An arginine near the C-terminus, flanked by lysines and lying beside a hydrophobic patch, marks this site on Mediator of RNA polymerase II transcription subunit 20 (mdt-20) from Caenorhabditis briggsae. The binder is an antibody Fv. All structures are predicted, and each outcome comes from comparing modelled interfaces, not from measurement.

Target: MGVSWVFEAEQTAKSVERILEGIGAELMGQFQVDVIPYNPATPSTDYATNIVMHHSKCPQSTFSICPKTDFRVSPKAVCDRGFDLILGKLAGGLVIDNAGKIEINGNEYNIHSDWTVRVGTATQGTTVKGVVVEVEYDPTVIIVQCREMMAEFIKQVFNKYHETQPEIFKITEKPERYSTLDTMWQYLQIAAKLRKKT

Starting Fv: VH: EVQLVQSGAEVKKPGATVKISCKVSGYTFTDYYMNWVQQAPGKGLEWMGWINPNSGETDVAEKFQGRVTITADTSTDTAYMELSSLRSEDTAVYYCARDSEFWSDYFDYWGQGTTVTVSS VL: DIQMTQSPSSLSASVGDRVTITCKASQSISSYVDWYQQKPGKAPKLLIYAASSLQSGVPSRFSGSGSGTDFTFTISSLQPEDIATYYCQQSYSTPYTFGGGTKVEIK

The predicted pose of the binder on its target:
């Protein structure tokens, strides 16, 4: 569980994977991230949409975010998978929005043991919405120790993604330790944009 | 109290540029997207684009691509929409509208509107 | 682009009448429909979001329903202050699009 930099690629998943294979990346298996909106069932209050997410790297966790544009003020929690069952039993509380669901499926690669790169295709129903790349630097959870090195890695490997620095990396009062919620926030931001593309 | 206060009415000639401001108060400017909406007589309401004031990222409707620039100044809590190469059909009321939440884009607060008149 | 076909374009009703306005999307948009009220010379005001959710501070005589392509907005008992033009809007995908509007008048 290291620091991740998640971005939308302009290339196809196969083109990105060919780049990775060309620099000696080793295919390690598959990964999945899903982004599942739940809406308030009752129309009488200021209830916010709750976004429920899963990452195959964290198979025992359910992530819940009520998103604002700023990570720091967005209510969020990490729960065990029992939370999914509780959501299904809250009749009259929250209703799943299957049409708004985004799924990201793809392959995970390793480079020189320190780097994990995940390349996935984002879909909404049967519609392809885009390509998502996650670059993880495994050895640290401290952003300032790796931020510049990760930016250089992404610039050299992908050549066109230098301006996609995650919002979480820019926050002046960054938490002392990077967590999986920081990664899930990045996926949420990208999914929100991709959902709105035609 | 949330308020979006727009700059005053403008009269412009064809080919000119107009820049409309939208100053916010009563909430944290960077927490919500800001949208711009055009209302011309006979055309109804038309979405122009949005800005994320926190990141500076924008999305502009294809109809307005190349003529509209949407910006935000976080030091003054003010969003701007600049429309260039004005035509007579750009005569309209222009609104800024706050996005209610990140995932679903419904506009819970609106500016009072800015009338732009384009005439020779 | 998703087209929103709103009907009727205008209506006239008495105080206390039930008023119904419909909006049809050119493709399925789940529940991503919002309803706005606009009084002459004023900015639009959000009444209903997510097809059926009542915005804070909006009277309970306003309601919405529907999913997929067919949406309905209802005023259960029309009041004199409800004279306005009403718009539906899809927020499913950009560009966000509005219906043509329905002008509501009192007889």
């Amino acid at each position: 569980m290291g620091v991740s930099w998640v971005f939308e690629a302009e290339q196809t998943a196969k083109s990105v994977e060919r780049i990775l294979e060309g620099i000696g990346a080793e295919l390690m298996g598959q990964f999945q991230v899903d982004v599942i909106p739940y809406n308030p069932a009752t129309p009488s209050t200021d209830y916010a949409t709750n976004i429920v997410m899963h990452h195959s790297k964290c198979p025992q966790s359910t992530f819940s975010i009520c998103p604002k544009t700023d990570f720091r003020v967005s209510p969020k929690a990490v729960c065990d998978r029992g939370f999914d069952l509780i959501l299904g039993k809250l009749a009259g509380g929250l209703v799943i929005d299957n049409a708004g669901k985004i799924e990201i499926n793809g392959n995970e690669y390793n480079i020189h043991s320190d780097w994990t790169v995940r390349v996935g295709t984002a879909t909404q129903g049967t519609t392809v919405k885009g390509v998502v790349v996650e670059v993880e630097y495994d050895p640290t959870v401290i952003i300032v120790q790796c931020r510049e090195m990760m930016a250089e890695f992404i610039k050299q490997v992908f050549n066109k993604y230098h301006e996609t620095q995650p919002e979480i990396f820019k926050i002046t009062e960054k938490p002392e330790r990077y967590s999986t919620l920081d990664t899930m926030w990045q996926y949420l931001q990208i999914a929100a944009k991709l959902r709105k593309k035609t | 109290e949330v308020q979006l206060v727009q700059s005053g009415a403008e009269v412009k000639k064809p080919g000119a540029t107009v820049k409309i401001s939208c100053k916010v108060s009563g909430y944290t400017f960077t927490d919500y997207y800001m949208n711009w909406v055009q209302q011309a007589p006979g055309k109804g309401l038309e979405w122009m684009g949005w800005i994320n004031p926190n990141s500076g990222e924008t999305d502009v409707a294809e109809k307005f691509q190349g003529r509209v620039t949407i910006t935000a100044d976080t030091s003054t809590d003010t969003a701007y929409m600049e429309l260039s190469s004005l035509r007579s059909e750009d005569t309209a009321v222009y609104y800024c509208a706050r996005d209610s939440e990140f995932w679903s884009d419904y506009f819970d607060y609106w500016g009072q509107g800015t009338t732009v008149t384009v005439s020779s | 682009d998703i087209q929103m076909t709103q009907s009727p374009s205008s209506l006239s009703a008495s105080v206390g009448d039930r008023v119904t306005i419909t909006c049809k999307a050119s493709q399925s948009i789940s529940s991503y429909v919002d309803w706005y009220q606009q009084k002459p010379g004023k900015a639009p005001k959000l009444l209903i979001y997510a097809a059926s959710s009542l915005q804070s501070g909006v009277p309970s005589r306003f309601s919405g329903s529907g999913s997929g392509t067919d949406f309905t907005f209802t005023i259960s008992s029309l009041q004199p202050e409800d004279i306005a033009t009403y718009y539906c809007q899809q927020s499913y995908s950009t560009p966000y699009t509005f219906g043509g509007g329905t002008k509501v008048e009192i007889k």

Numbering is sequential along each chain. Binder residues carry VH or VL, and unprefixed residues are the target's. Each round mutates the parent, the best design so far.

## Round 1

VH D31->F / VH E101->S / VH W103->F / VL S56->E is disfavored by the calculation. The variant cannot be placed reliably, so its contacts are unknown. In the parent, VH W103 fills the patch formed by V35, P37, I51, L188, A191, A192 and R195, and VH E101 hydrogen-bonds to T49. A smaller ring may fill that patch poorly, though no mutation is isolated.

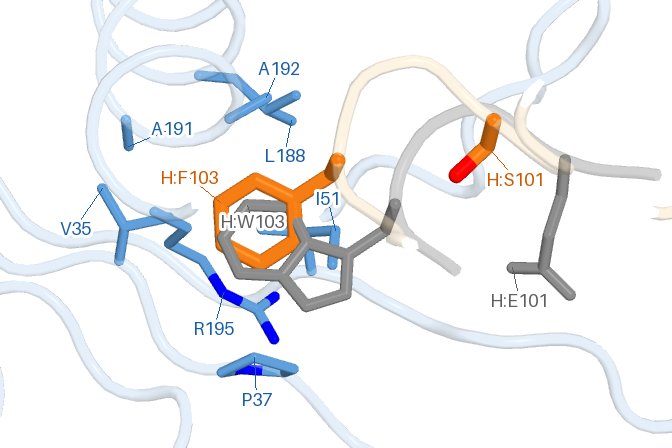
VH W103->F / VH E101->S near V35, I51 and R195, with old side chains gray, new ones orange and target residues blue. Dashes in these pictures mark polar contacts in a single prediction; the text goes by what most predictions agree on, which may be fewer bonds.

## Round 2

VH T30->L / VH Y32->Q / VH F102->Y / VH W103->D / VL Y32->W is a predicted loss. Again the pose is uncertain. Aspartate at VH 103 is a likely culprit, since burying a charge among nonpolar side chains is costly, but the other mutations may contribute.

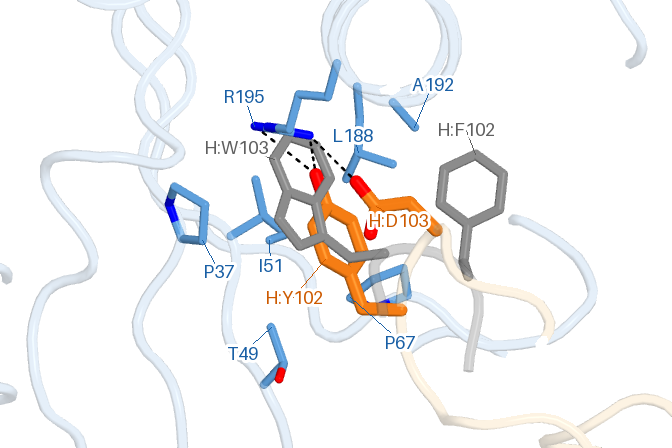
VH F102->Y / VH W103->D beside P37, I51, P67 and L188.

## Round 3

VH S100->H / VH E101->P / VH F102->Y / VH S104->G / VH D105->E brings a large predicted gain and becomes the parent. VH Y102 keeps the phenylalanine's contacts with P67 and A192, reaches W185 and L188, and hydrogen-bonds to Q189. VH P101 trades hydrogen bonds to T49 for packing against K68 and T69. The longer VH E105 pairs with R195 as well as K196, while VH H100 and VH G104 make little contact. Fuller coverage of the helix may explain the gain, but the credit belongs to the set.

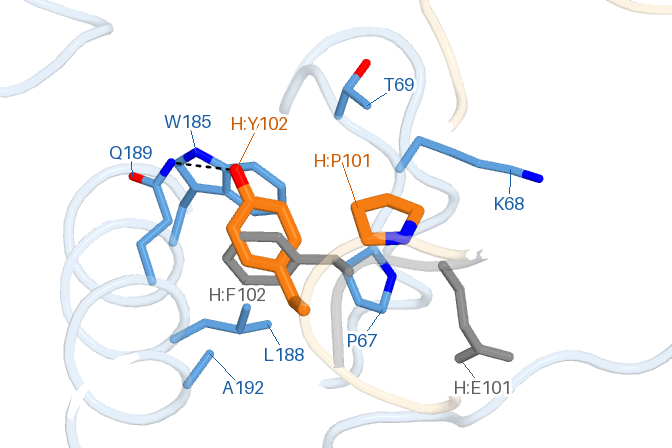
VH F102->Y / VH E101->P with K68, T69, W185 and Q189.

## Round 4

VH N54->R leaves the prediction essentially level, and the parent stays. Where asparagine grazes T69 and D70, arginine hydrogen-bonds to the first and rests against the second. Contacts with K196 are lost elsewhere, perhaps cancelling the benefit.

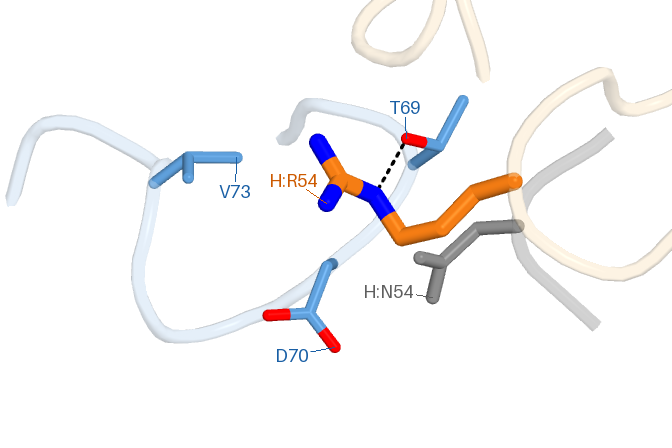
VH N54->R next to T69, D70 and V73.

## Round 5

With VH P101->T / VH E105->D, the Fv is expected to be a much weaker binder. Threonine gives up the proline's packing against K68 and T69 and finds no steady replacement. The pose shifts, and VH T30 and VH Y33 lose their hold on T69. Because aspartate keeps both salt bridges, suspicion falls mainly on VH 101.

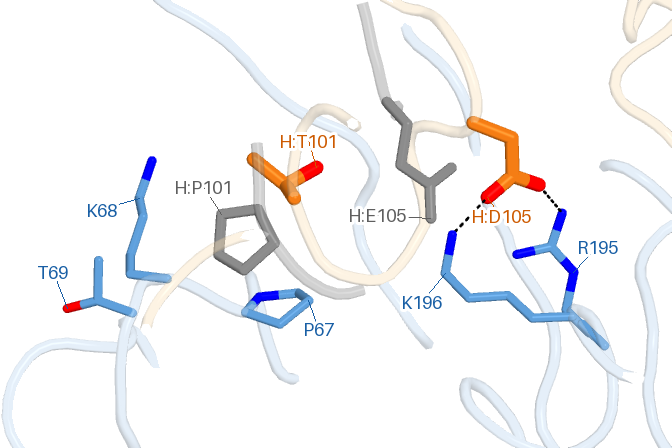
VH E105->D / VH P101->T among K68, T69, R195 and K196.

## Round 6

The calculation is indifferent to VH H100->L / VH G104->S / VH E105->D, which is not kept. Leucine picks up Y47, serine hydrogen-bonds to T49, and aspartate still pairs with R195 and K196. The shorter acid seems tolerable, which supports blaming the threonine in round 5.

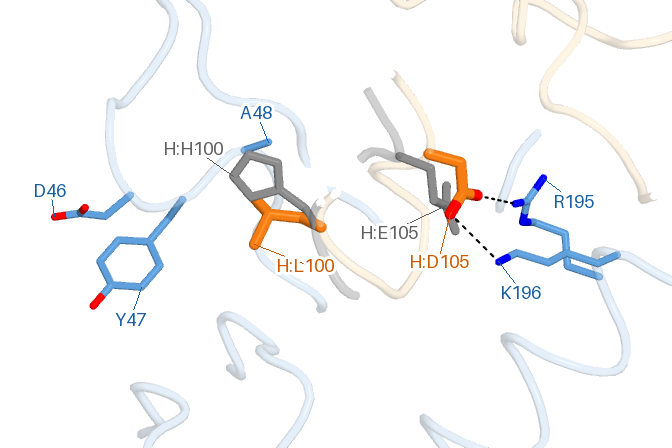
VH E105->D / VH H100->L with Y47, R195 and K196.

## Round 7

VH N54->H / VH G104->Q is favored by the calculation and carried forward. Both positions previously only brush the target. Histidine now lies against T69 and D70 and hydrogen-bonds to E167, while glutamine covers T49 and bonds to the P67 backbone. Either could supply the gain, as each adds packing and a hydrogen bond on a polar surface.

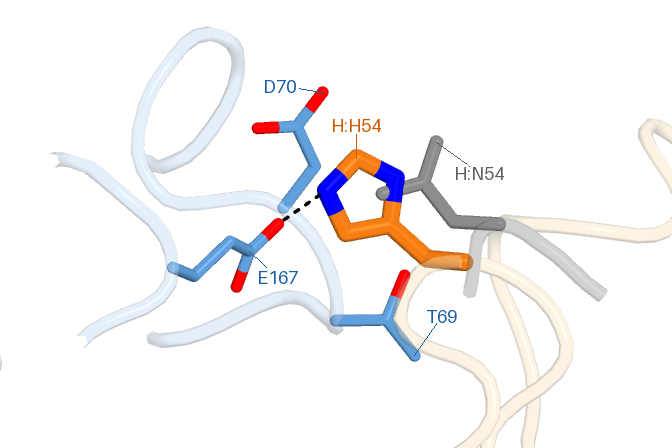
VH N54->H beside T69, D70 and E167.

## Round 8

VH Q104->S makes no appreciable predicted difference, so glutamine stays. Serine drops the bond to P67 and forms one to T49. The glutamine's reach therefore looks dispensable.

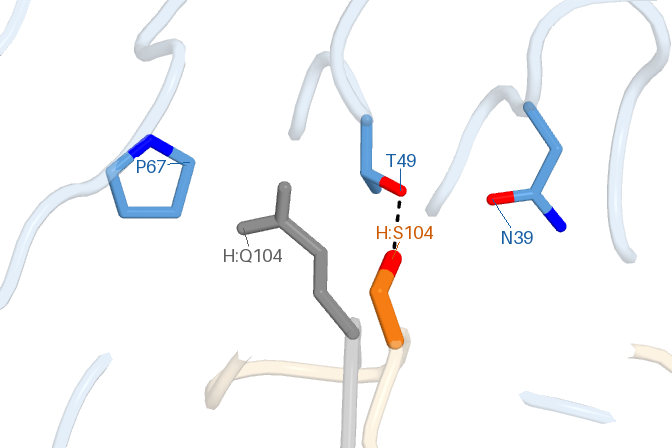
VH Q104->S near N39, T49 and P67.

## Round 9

VH I51->V / VH N52->D / VH H54->R / VL S93->D is computed to be on a par with the parent and is set aside. VH D52 forms a salt bridge with K193 and VL D93 with K129, replacing packing against T69 and K196 respectively. Arginine loses the histidine's close fit, and VH 51 stays out of contact. The new charge pairs seem only to offset what is given up.

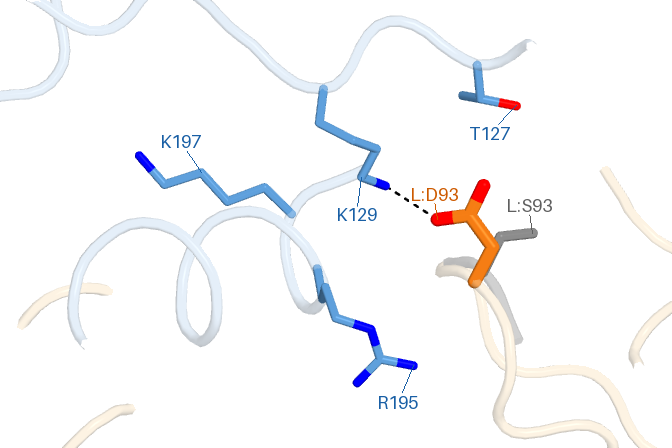
VL S93->D near K129 and R195, with the old binder laid onto the new pose.

## Round 10

VL Y32->A produces a large predicted loss. The tyrosine hydrogen-bonds to D97 and lies against R195, and alanine reaches neither. Nearby, VL Y92 loses its bonds to Q124 and R195. This single mutation shows that the tyrosine matters in the model, probably both directly and by steadying neighboring VL contacts.

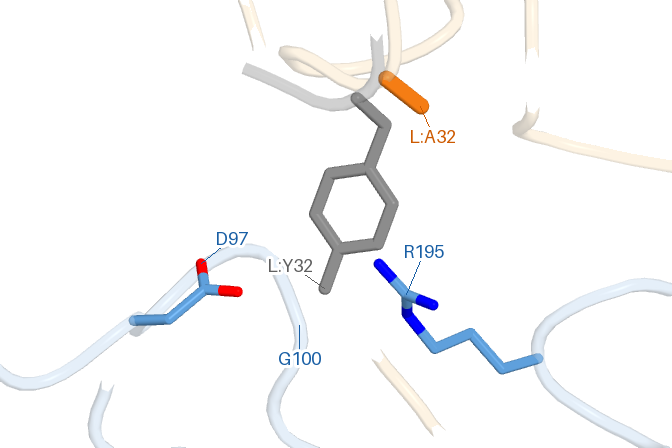
VL Y32->A with D97, G100 and R195.

## Round 11

VH H54->R / VH S55->D is expected to give a weaker binder. Arginine forms a salt bridge with E167 and aspartate with K193, yet the histidine's packing disappears, and VH T30, VH Y33 and VH N52 lose contacts with T69. A close fit around T69 appears to be worth more than these added charge pairs.

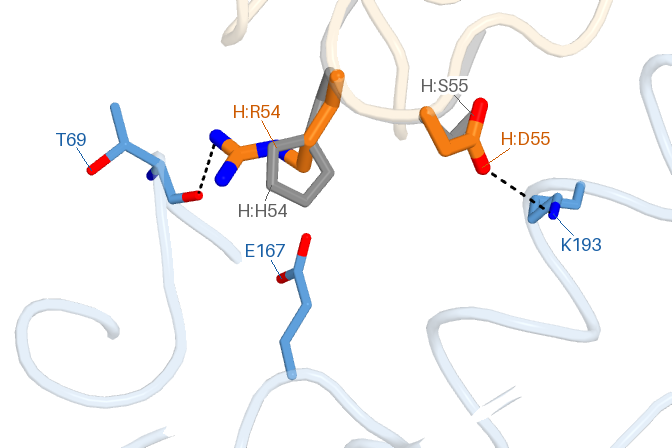
VH H54->R / VH S55->D near T69, E167 and K193, with the old binder superposed on the new pose.

## Round 12

VH P101->Y / VH Q104->S / VH E105->D / VH Y106->W is a predicted gain and becomes the parent. VH Y101 exchanges the proline's contacts for packing against A192 and K196, and its backbone bonds to K196. VH W106 meets Y47, whereas the tyrosine it replaces has no steady contact. VH S104 and VL Y49 also settle against Y47, and VH D105 retains both salt bridges. The new aromatics are the likeliest contributors, since the other two mutations appear in neutral rounds, but neither is tested alone.

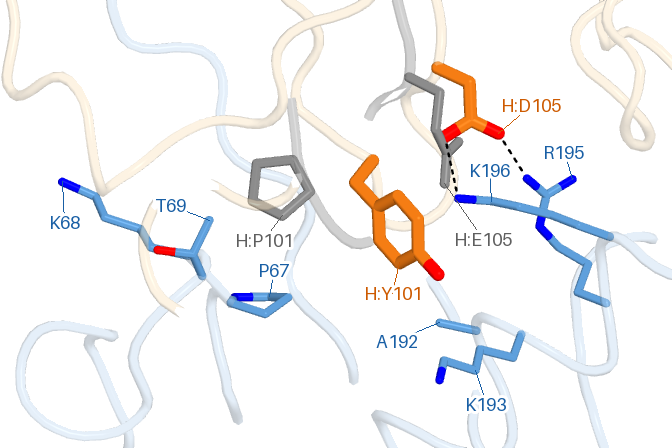
VH P101->Y / VH E105->D among T69, A192, R195 and K196.

## Round 13

VH E57->G is neutral in the calculation and is not adopted. Glycine removes the salt bridge to K193, suggesting that this pair adds little, as is common when water competes for the charges.

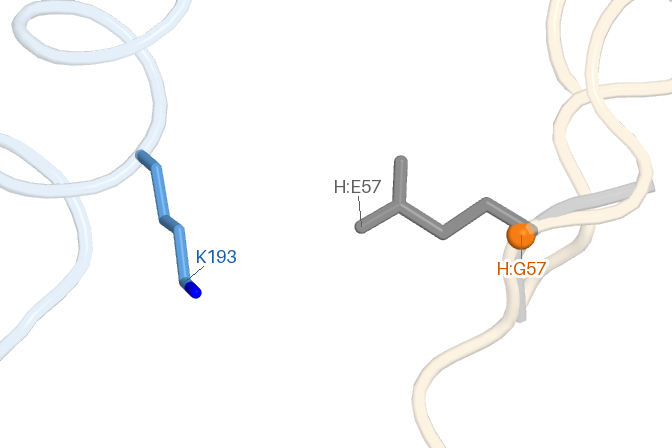
VH E57->G beside K193.

## Round 14

With VL S56->V, predicted binding is about the same, and the parent stands. Serine skims P43, while valine contacts P43, S44 and T45. VL Y32 loses its packing against R195, though the contacts do not establish why the outcome is level.

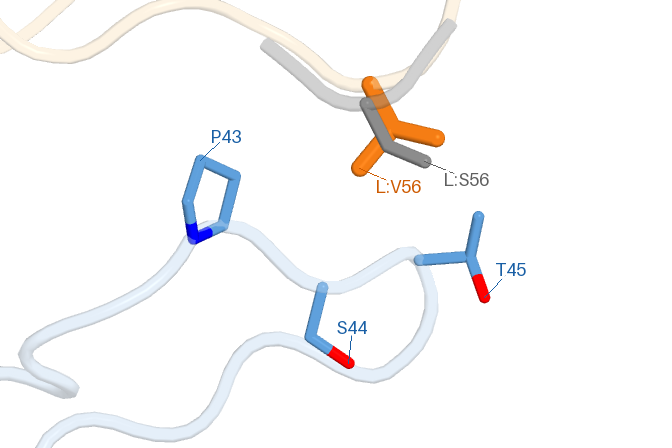
VL S56->V along P43, S44 and T45.

## The resulting design

The best design is that of round 12, which builds on rounds 3 and 7. It is expected to be a much stronger binder than the start, and its interface is modelled with confidence.

Final Fv: VH: EVQLVQSGAEVKKPGATVKISCKVSGYTFTDYYMNWVQQAPGKGLEWMGWINPHSGETDVAEKFQGRVTITADTSTDTAYMELSSLRSEDTAVYYCARDHYYWSDWFDYWGQGTTVTVSS VL: DIQMTQSPSSLSASVGDRVTITCKASQSISSYVDWYQQKPGKAPKLLIYAASSLQSGVPSRFSGSGSGTDFTFTISSLQPEDIATYYCQQSYSTPYTFGGGTKVEIK

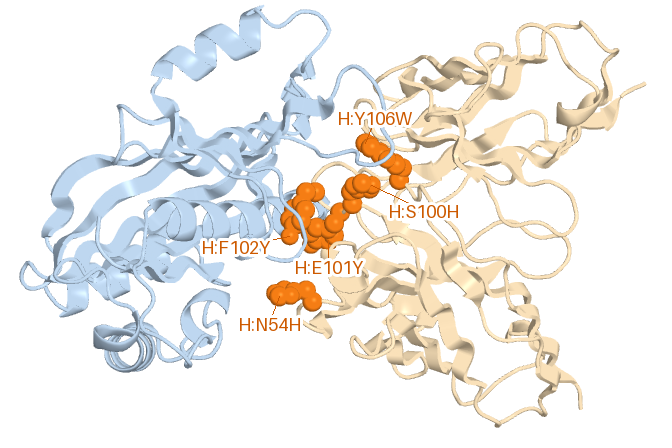
The final complex, with the target pale blue, the binder pale orange and side chains that differ from the start as orange spheres.

The predictions favor an aromatic CDR-H3: VH W103 in the hydrophobic patch, VH Y102 against the helix and bonded to Q189, VH Y101 on A192 and K196, and VH W106 on Y47. Support for these comes from grouped mutations, whereas VL Y32, which spans D97 and R195, is supported by a mutation of its own. Either acid at VH 105 pairs with R195 and K196. Around T69, the favored designs keep VH T30, VH Y33 and VH N52 in contact, with histidine at VH 54 reaching E167.

VH 57 and VL 56 tolerate the changes tried, and VH 104 accepts serine or glutamine. The calculation argues against shrinking VL Y32 and, less directly, against replacing VH W103 or putting threonine at VH 101. It gives no reward for arginine at VH 54, or for extra salt bridges gained at the expense of packing around T69.